Engineer: The target is the phosphocarrier protein HPr, and the site is awkward. Its center is oily, with L47, L48, M51 and C52, but positive charge surrounds it at R17, K24, R27 and K38, with E40 as an acidic exception. A binder has to cover the grease and also answer the charge. Ours is a 92-residue minibinder with three helices. These are the two starting sequences.

Target, HPr: MRKFSYVIRDEQGIHARPASLLVKVARSFDSDIQLESKGECVNLKNLLAVMCLGIMQGDVINITCHGHDEEKAEREIKIFLEENL
Starting binder: SAEDERLIPKMVAYLKRLSLKRAVDLLVDLVEIVANDGEFSKADAILAARWLIRFVEVADRDGDIERDPEAGRQARREGRKAKKLLAELEAQ

In silico complex, binder last:
């Protein structure tokens, strides 16, 4: 199981466009991928659940990847976040 | 589904913390993405359209539209489009 934290830098937080792209990245992996913020946890493959977290600039998010491709999923999700959010 | 419908109050509560313009822009983008991208389901598009419709209703009820007439005109226009889209999706 892989786990990491990230601080959102985007002034609009995780808004619709970057959320949809992040979800697509997550969906490309077989691993179970969970997104947690402030005690609420959702499947990162579910766009509308992600939107309901209401993640804003400066929020800490926690990503958990569990499955056979968890290391690659962690790496690619971390890169996406660093480049886009 | 009943579980997806449960998300409407949560999403509206979040959107009320944003400016009217930002909330409407976010919802319009969301509806456009889920309605036009084959990776997202018809159920996603229905829920997103309902979020937009409900948010506009709440904004109108609470006087937010009157306090920001330009964003309010946009909100009403997009709410009407979302109702049309919802009707089309549910007719399938």
């Amino acid at each position: 199981m892989r786990k990491f934290s990230y601080v959102i830098r985007d002034e609009q937080g995780i808004h619709a466009r970057p959320a949809s792209l992040l979800v697509k990245v997550a969906r490309s992996f077989d691993s179970d991928i969970q997104l947690e913020s402030k005690g609420e946890c959702v499947n990162l493959k579910n766009l509308l659940a992600v939107m309901c977290l209401g993640i804003m600039q400066g929020d800490v998010i926690n990503i958990t990847c569990h499955g056979h491709d968890e290391e690659k999923a962690e790496r690619e999700i971390k890169i996406f976040l660093e480049e886009n959010l | 589904s009943a579980e997806d419908e449960r998300l409407i109050p949560k999403m509206v509560a979040y959107l009320k913390r944003l400016s009217l313009k930002r909330a409407v822009d976010l919802l319009v983008d969301l509806v456009e993405i889920v309605a036009n991208d084959g990776e997202f389901s018809k159920a996603d598009a229905i829920l997103a359209a309902r979020w937009l419709i409900r948010f506009v209703e709440v904004a109108d009820r609470d006087g937010d539209i009157e306090r920001d007439p330009e964003a309010g005109r946009q909100a009403r226009r997009e709410g009407r489009k979302a109702k049309k889209l919802l009707a089309e999706l549910e007719a399938q």

Analyst: No laboratory binding data inform this discussion; the structures and every effect described are computed predictions. Each trial is compared with the parent, the best design so far.

Engineer: Trial 1 is L15A. Binder L15 is on helix 1 and makes no steady contact with the target. What does trimming it do?

Analyst: The calculation neither favors nor disfavors it, so the parent stays. A15 makes no steady target contact either, though binder W51 loses its contact with target M51. The near-neutral result probably reflects a side chain that isn't part of the interface.

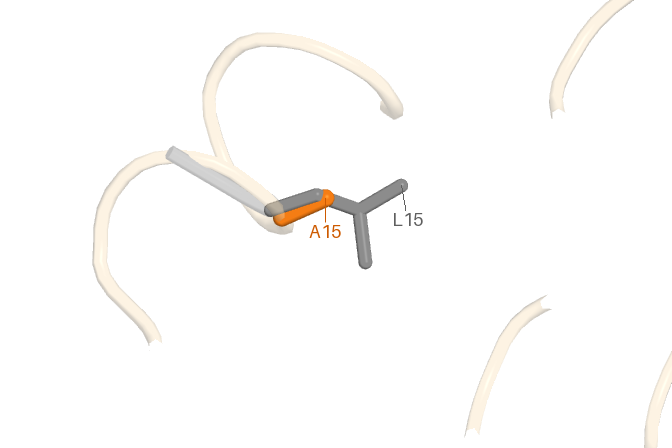
Close-up of L15A, with the old side chain gray and the new one orange; target residues are blue in these views, but none is close enough to be drawn here. Only one of the repeated predictions is pictured each time, with dashes for its possible hydrogen bonds; the text goes by what most predictions agree on, which may be fewer bonds.

Engineer: Trial 2 is W51D, on helix 3. The binder's tryptophan covers target L48, M51 and C52. Can an aspartate take its place?

Analyst: This substitution is strongly disfavored by the calculation, and the parent is unchanged. The model doesn't settle on a reliable pose, so no new contacts can be read. A small, charged side chain is probably a poor match for this oily patch.

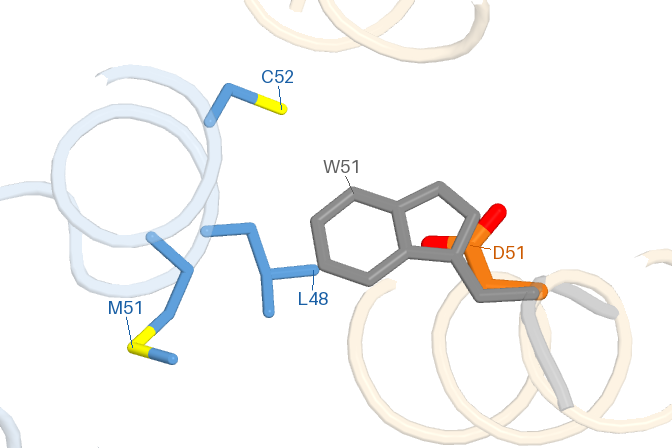
Close-up of W51D, with the variant laid onto the earlier design's pose, beside target L48, M51 and C52.

Engineer: Trial 3 is A48V, also on helix 3. The binder's alanine only grazes target L48. What does valine do?

Analyst: It is predicted to stabilize the complex, and V48 carries forward into the new parent. The valine now rests against target L48, while binder F40 loses its contact with K24. The likely gain, in this parent, is extra nonpolar surface against the leucine.

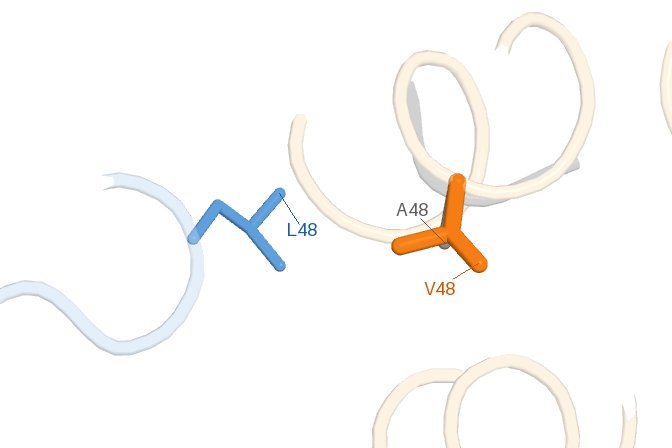
Close-up of A48V beside target L48.

Engineer: Trial 4 is D29E. Binder D29, on helix 2, lies at the edge of target A16 and R17 with only slight contact. Does a longer acid help?

Analyst: The calculation disfavors it, and the parent stays. E29 does settle against A16, but no salt bridge with R17 appears. The contacts don't explain the loss.

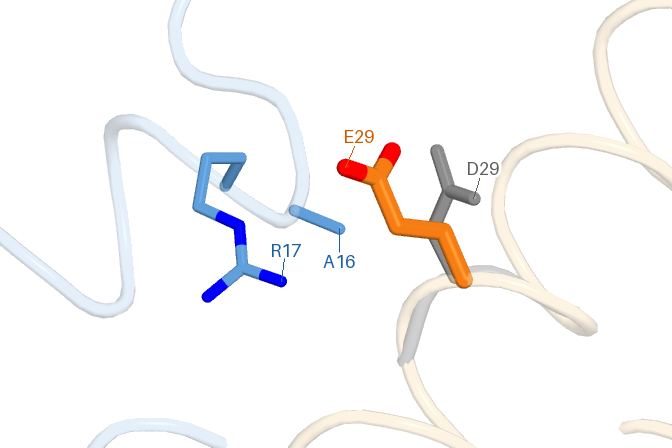
Close-up of D29E beside target A16 and R17.

Engineer: Trial 5 is D37Y. Binder D37 sits in the loop between helices 2 and 3 and forms a salt bridge with target K24. What if it becomes tyrosine?

Analyst: The complex is predicted to be destabilized, so D37 stays. Y37 finds no steady contact. Binder D29 gains a salt bridge with R17, but I33 loses R17, W51 loses M51, and E39's backbone hydrogen bond to R27 disappears. A neutral side chain probably can't replace the acid's pairing with lysine.

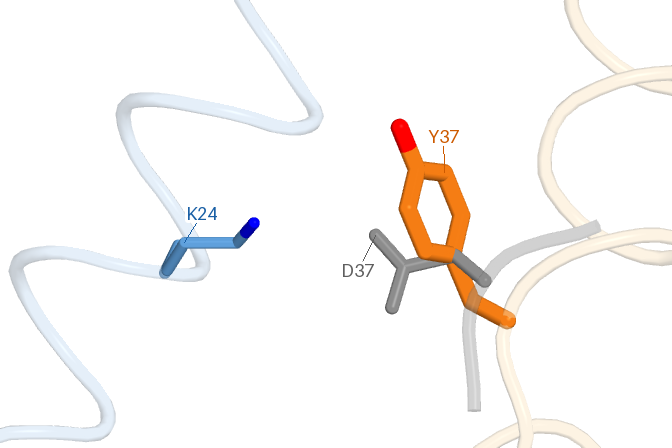
Close-up of D37Y beside target K24.

Engineer: Trial 6 is Y14L. Binder Y14, on helix 1, lies against target G54 and M56. Would a plain greasy side chain serve?

Analyst: Leucine is strongly disfavored here, and the parent holds. L14 touches C52 and G54 but no longer M56, and W51 loses M51. Binder R17 also moves away from the like-charged K38, which brings no visible benefit. Leucine is nonpolar but lacks the aromatic ring, which may be what matters.

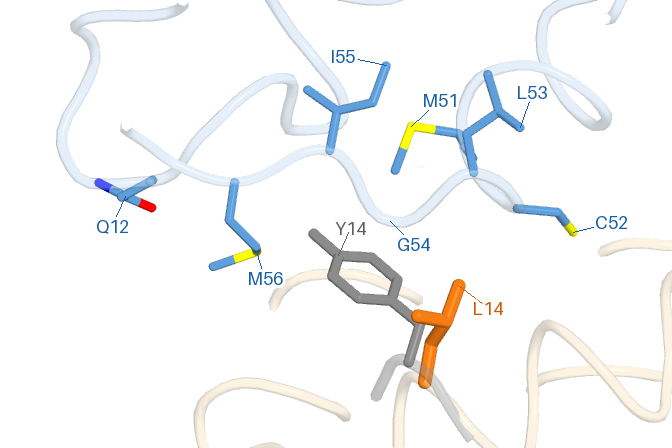
Close-up of Y14L among target residues including C52, G54 and M56.

Engineer: Trial 7 combines L7V, E32D and D37R. In the parent, binder L7 covers target C52, E32 pairs with R17, and D37 pairs with K24.

Analyst: Together they are predicted to destabilize the complex by a wide margin, and none is kept. V7 still reaches C52, but D32 and R37 make no steady contact, so both salt bridges are gone. M11 loses C52, L47 loses L48, and E39's backbone bond to R27 breaks. Arginine probably suits a spot near a lysine poorly, but the trial can't divide the blame.

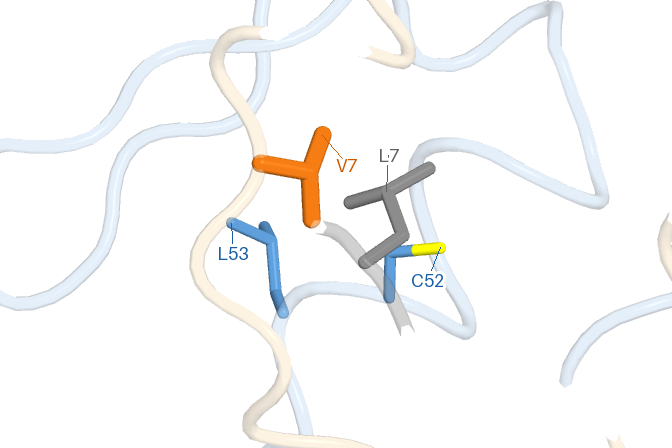
Close-up of L7V, with the old binder laid onto the new pose, beside target C52 and L53.

Engineer: Trial 8 is R22Q, on helix 2. The binder's arginine rests against target Q12. Does losing its charge matter?

Analyst: There is essentially no predicted change, so the parent keeps R22. Q22 still touches Q12. Y14 gains a hydrogen bond to Q12's backbone, L26 reaches A16 and D29 reaches R17, while L47 loses L48 and E39 loses its backbone bond to R27. These gains and losses may roughly cancel.

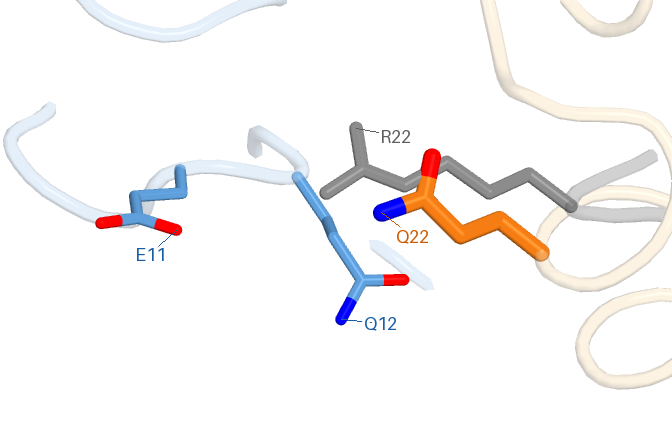
Close-up of R22Q beside target E11 and Q12.

Engineer: Trial 9 returns to Y14, still against target G54 and M56, with Y14E. How does an acid fare?

Analyst: Badly: the calculation strongly disfavors it, and Y14 remains. E14 has only slight contact with C52 and G54. L7 gains L48 and A49, and D37 gains packing against K24, but L30 loses M51, and D44 and V48 both lose L48. A charged side chain probably can't supply the tyrosine's aromatic surface.

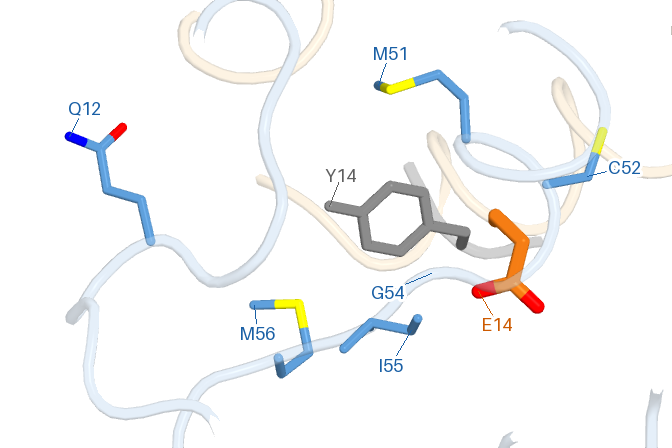
Close-up of Y14E among target residues including C52, G54 and M56.

Engineer: Trial 10 is L30Y, on helix 2. Binder L30 fits against target A16, L47 and M51. Is there room for something larger?

Analyst: The prediction is a large destabilization, and the parent stands. Y30 keeps those three contacts and adds A19, but the whole pose shifts. L7 gains L48, F40 gains S20 and D44 pairs with R27, while M11 loses C52, Y14 loses M56 and R17 leaves the neighborhood of K38. The tyrosine may simply be too bulky for the original arrangement.

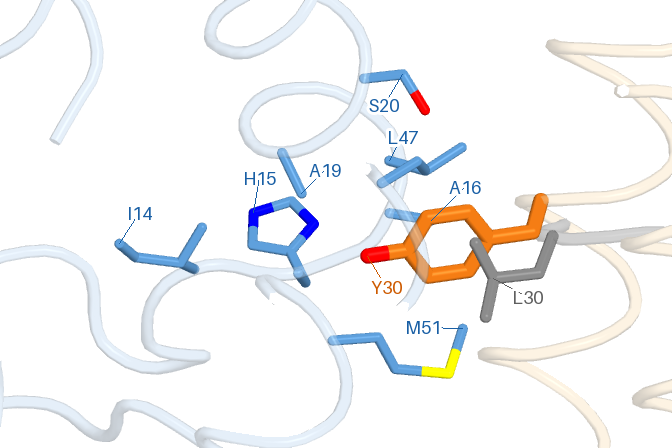
Close-up of L30Y among target residues including A16, A19, L47 and M51.

Engineer: Trial 11 is Y14R. The parent's tyrosine still covers target G54 and M56. Could arginine reach the acidic E40?

Analyst: It does, yet the substitution is strongly disfavored and is not kept. R14 pairs with E40, and its side chain hydrogen-bonds to the backbone of C52 and L53 while resting against both. M11 swaps M51 for L48, L7 loses C52, and E39's backbone bond to R27 is lost. The new polar contacts probably don't repay the loss of the aromatic ring.

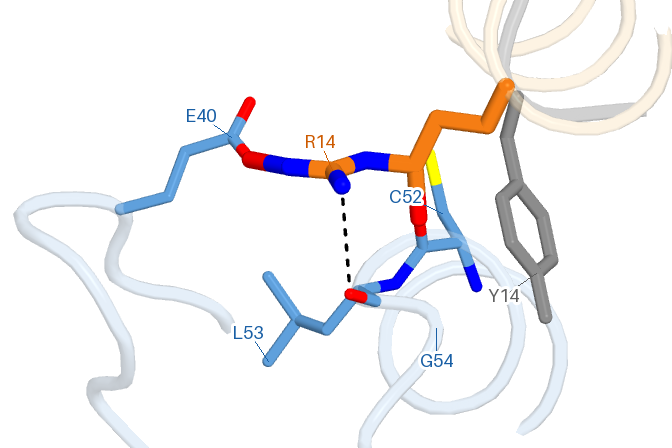
Close-up of Y14R, with the old binder laid onto the new pose, beside target E40, C52, L53 and G54.

Engineer: Trial 12 is L26Y. Binder L26, on helix 2, sits against target M51. What does tyrosine do there?

Analyst: It is predicted to destabilize the complex strongly, so L26 stays. Y26 keeps M51 and adds H15, and R17 no longer sits near K38. Nothing in those contacts accounts for so large a loss.

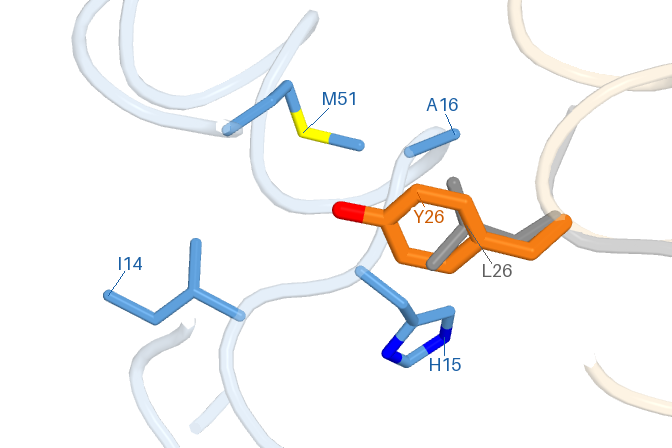
Close-up of L26Y beside target I14, H15, A16 and M51.

Engineer: Trial 13 joins M11I, Y14I and D37E. Binder M11 covers target M51 and C52, Y14 covers G54 and M56, and D37 pairs with K24.

Analyst: The trio is strongly disfavored by the calculation, and the parent is unchanged. I11 keeps both contacts, and E37 pairs with both R17 and K24. I14 touches C52 and G54 but loses M56, and R17 moves away from K38. The missing aromatic ring at 14 is a plausible cause, though the trial doesn't isolate it.

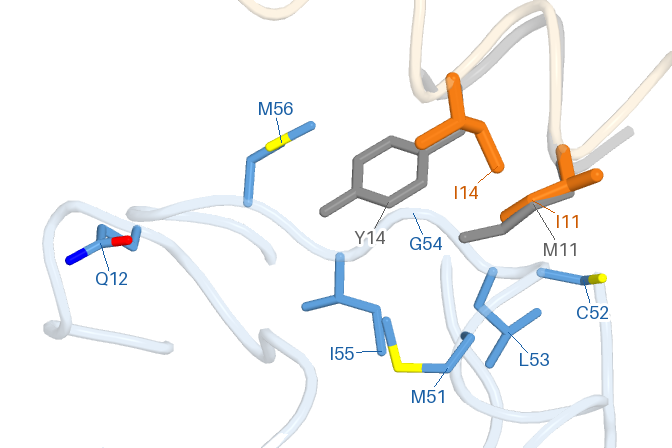
Close-up of M11I and Y14I among target residues including M51, C52, G54 and M56.

Engineer: Trial 14 is K10R, on helix 1. The binder's lysine pairs with target E40. Is arginine an equal substitute?

Analyst: Not by this prediction: the complex is destabilized, and K10 stays. R10 keeps the salt bridge and adds a side-chain hydrogen bond to the backbone of C52, so the contacts leave the loss unexplained.

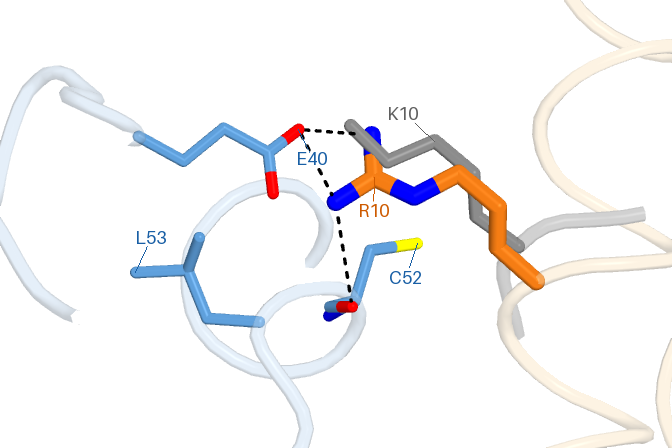
Close-up of K10R beside target E40, C52 and L53.

Engineer: Trial 15 is W51F. As before, binder W51 covers target L48, M51 and C52. What about a smaller aromatic?

Analyst: Phenylalanine is favored by the calculation, so the new parent carries both V48 and F51. F51 keeps L48 and C52 but gives up M51, while L7 gains A49. The smaller ring probably fits better while staying nonpolar.

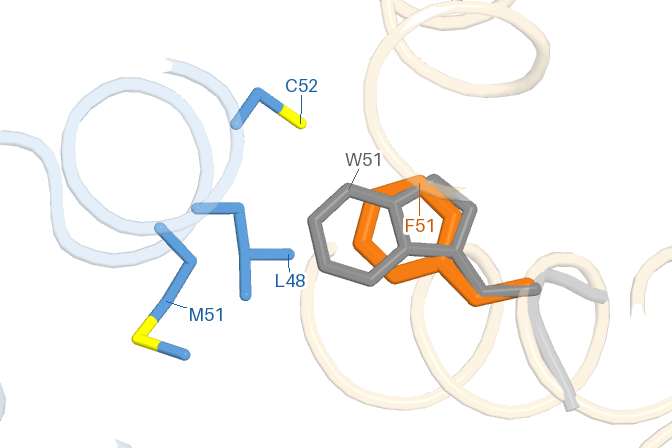
Close-up of W51F beside target L48, M51 and C52.

Engineer: Trial 16 is I46K, on helix 3. Binder I46 has no steady target contact. Is it free to become charged?

Analyst: The calculation disfavors the change, and I46 remains. K46 makes no steady contact either, and L7 loses A49. That offers little explanation for the result.

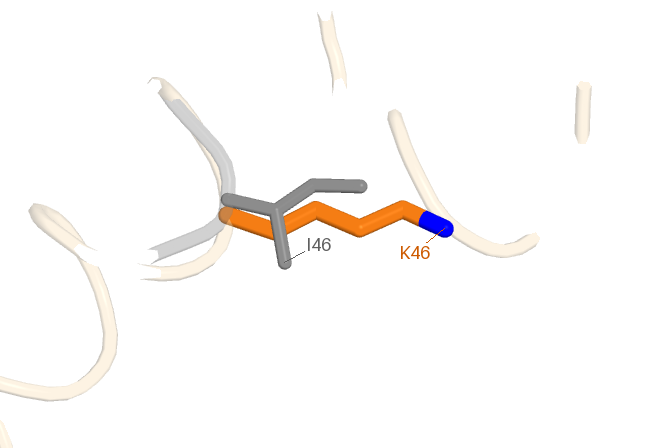
Close-up of I46K; no target residue is close enough to be drawn.

Engineer: Trial 17 repeats R22Q in the F51 parent, where binder R22 only skims target Q12. Does the background matter?

Analyst: It seems to. This time the substitution is predicted to destabilize the complex, and R22 is retained. Q22 has no steady contact, whereas in trial 8 it still reached Q12. Losing that slight contact may contribute.

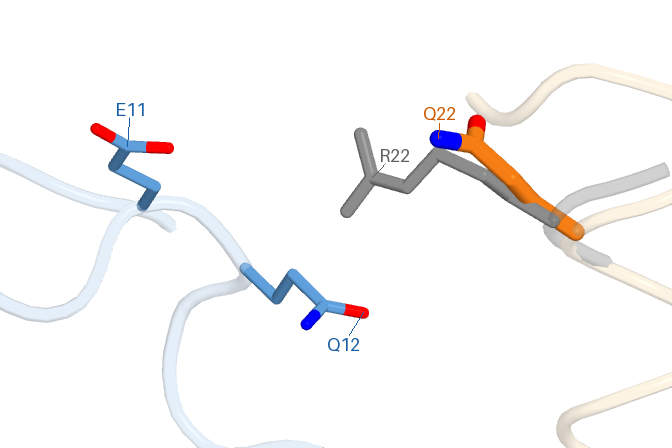
Close-up of R22Q in the F51 parent, beside target E11 and Q12.

Engineer: Trial 18 combines L15A, E39D and V48A. Binder L15 has no steady contact. Loop residue E39 rests against target K24 and pairs with R27, which its backbone also hydrogen-bonds. V48 covers L48.

Analyst: The combination is predicted to stabilize the complex, and all three enter the new parent. D39 pairs with K24 instead of R27, keeping its packing there and the backbone bond to R27. A15 still makes no steady contact, and A48 only grazes L48. F40 gains S20 and K24, while L30 loses A16 and I33 loses S20. An acid at 39 still suits the positive surroundings, but credit can't be divided among the three.

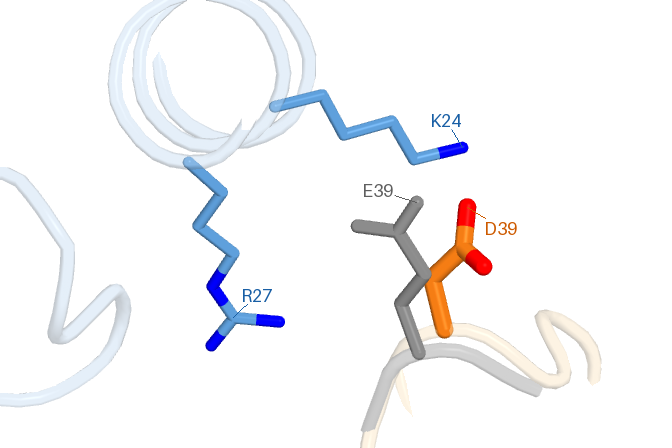
Close-up of E39D beside target K24 and R27.

Engineer: Trial 19 joins M11Y, Y14S and A48K. Binder M11 covers target M51 and C52, Y14 covers G54 and M56, and A48 has slight contact with L48.

Analyst: The set is strongly disfavored, and the parent stays. The pose shifts: Y11 hydrogen-bonds to N46 and meets L48 and A49, S14 touches C52, and K48 lies along L47 and L48. R17 pairs with E40, L18 gains G54 and L26 gains H15, but L7 loses A49 and C52, and K10 loses E40. Small, polar serine probably can't replace the tyrosine, though the three effects are inseparable.

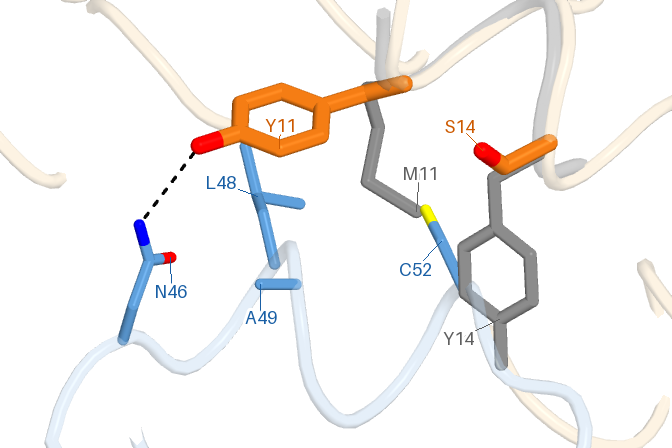
Close-up of M11Y and Y14S, with the old binder laid onto the new pose, beside target N46, L48, A49 and C52.

Engineer: Which design finishes best, and what does this target want from a binder?

Analyst: The best is the parent from trial 18. It differs from the start by L15A, E39D and W51F, with position 48 back to alanine, and is predicted to be far better than the start.

Final binder: SAEDERLIPKMVAYAKRLSLKRAVDLLVDLVEIVANDGDFSKADAILAARFLIRFVEVADRDGDIERDPEAGRQARREGRKAKKLLAELEAQ

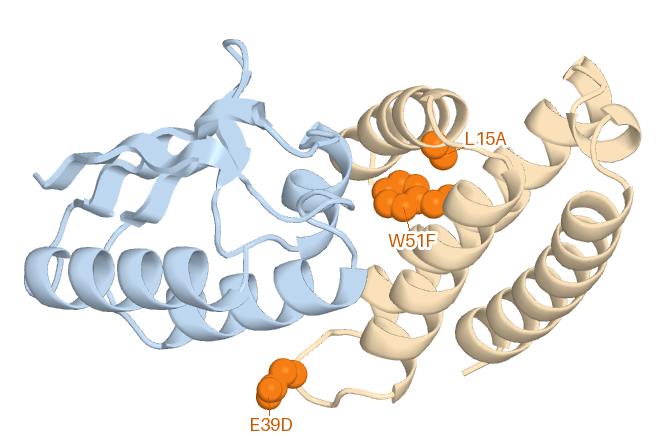
The whole final complex, with the target pale blue, the binder pale orange, and the side chains that differ from the start shown as orange spheres.

Analyst: The predictions favor a nonpolar core ringed by matched charges. On the binder, L7, M11, L26, L30, L47 and F51 cover the target's L47 to C52 stretch. Leucine is preferred to tyrosine at 26 and 30. At 51, phenylalanine beats tryptophan, and aspartate is to be avoided.

Y14, against G54 and M56, looks the least replaceable. Leucine, glutamate and arginine each fail badly alone, and isoleucine and serine appear only in losing combinations.

Around the rim, the predictions favor K10 facing E40, and acids at 37 and 39 facing K24 and R27. Tyrosine at 37 is disfavored; arginine and glutamate there remain unresolved because they were tested only in combinations. F40 and I33 also carry contacts but are never varied.

Position 48 stays open: valine helps in one parent, yet returning to alanine is part of a later gain. Finally, more contacts don't guarantee a better prediction, as Y14R and K10R show, and a residue away from the target, like I46, isn't automatically free to change.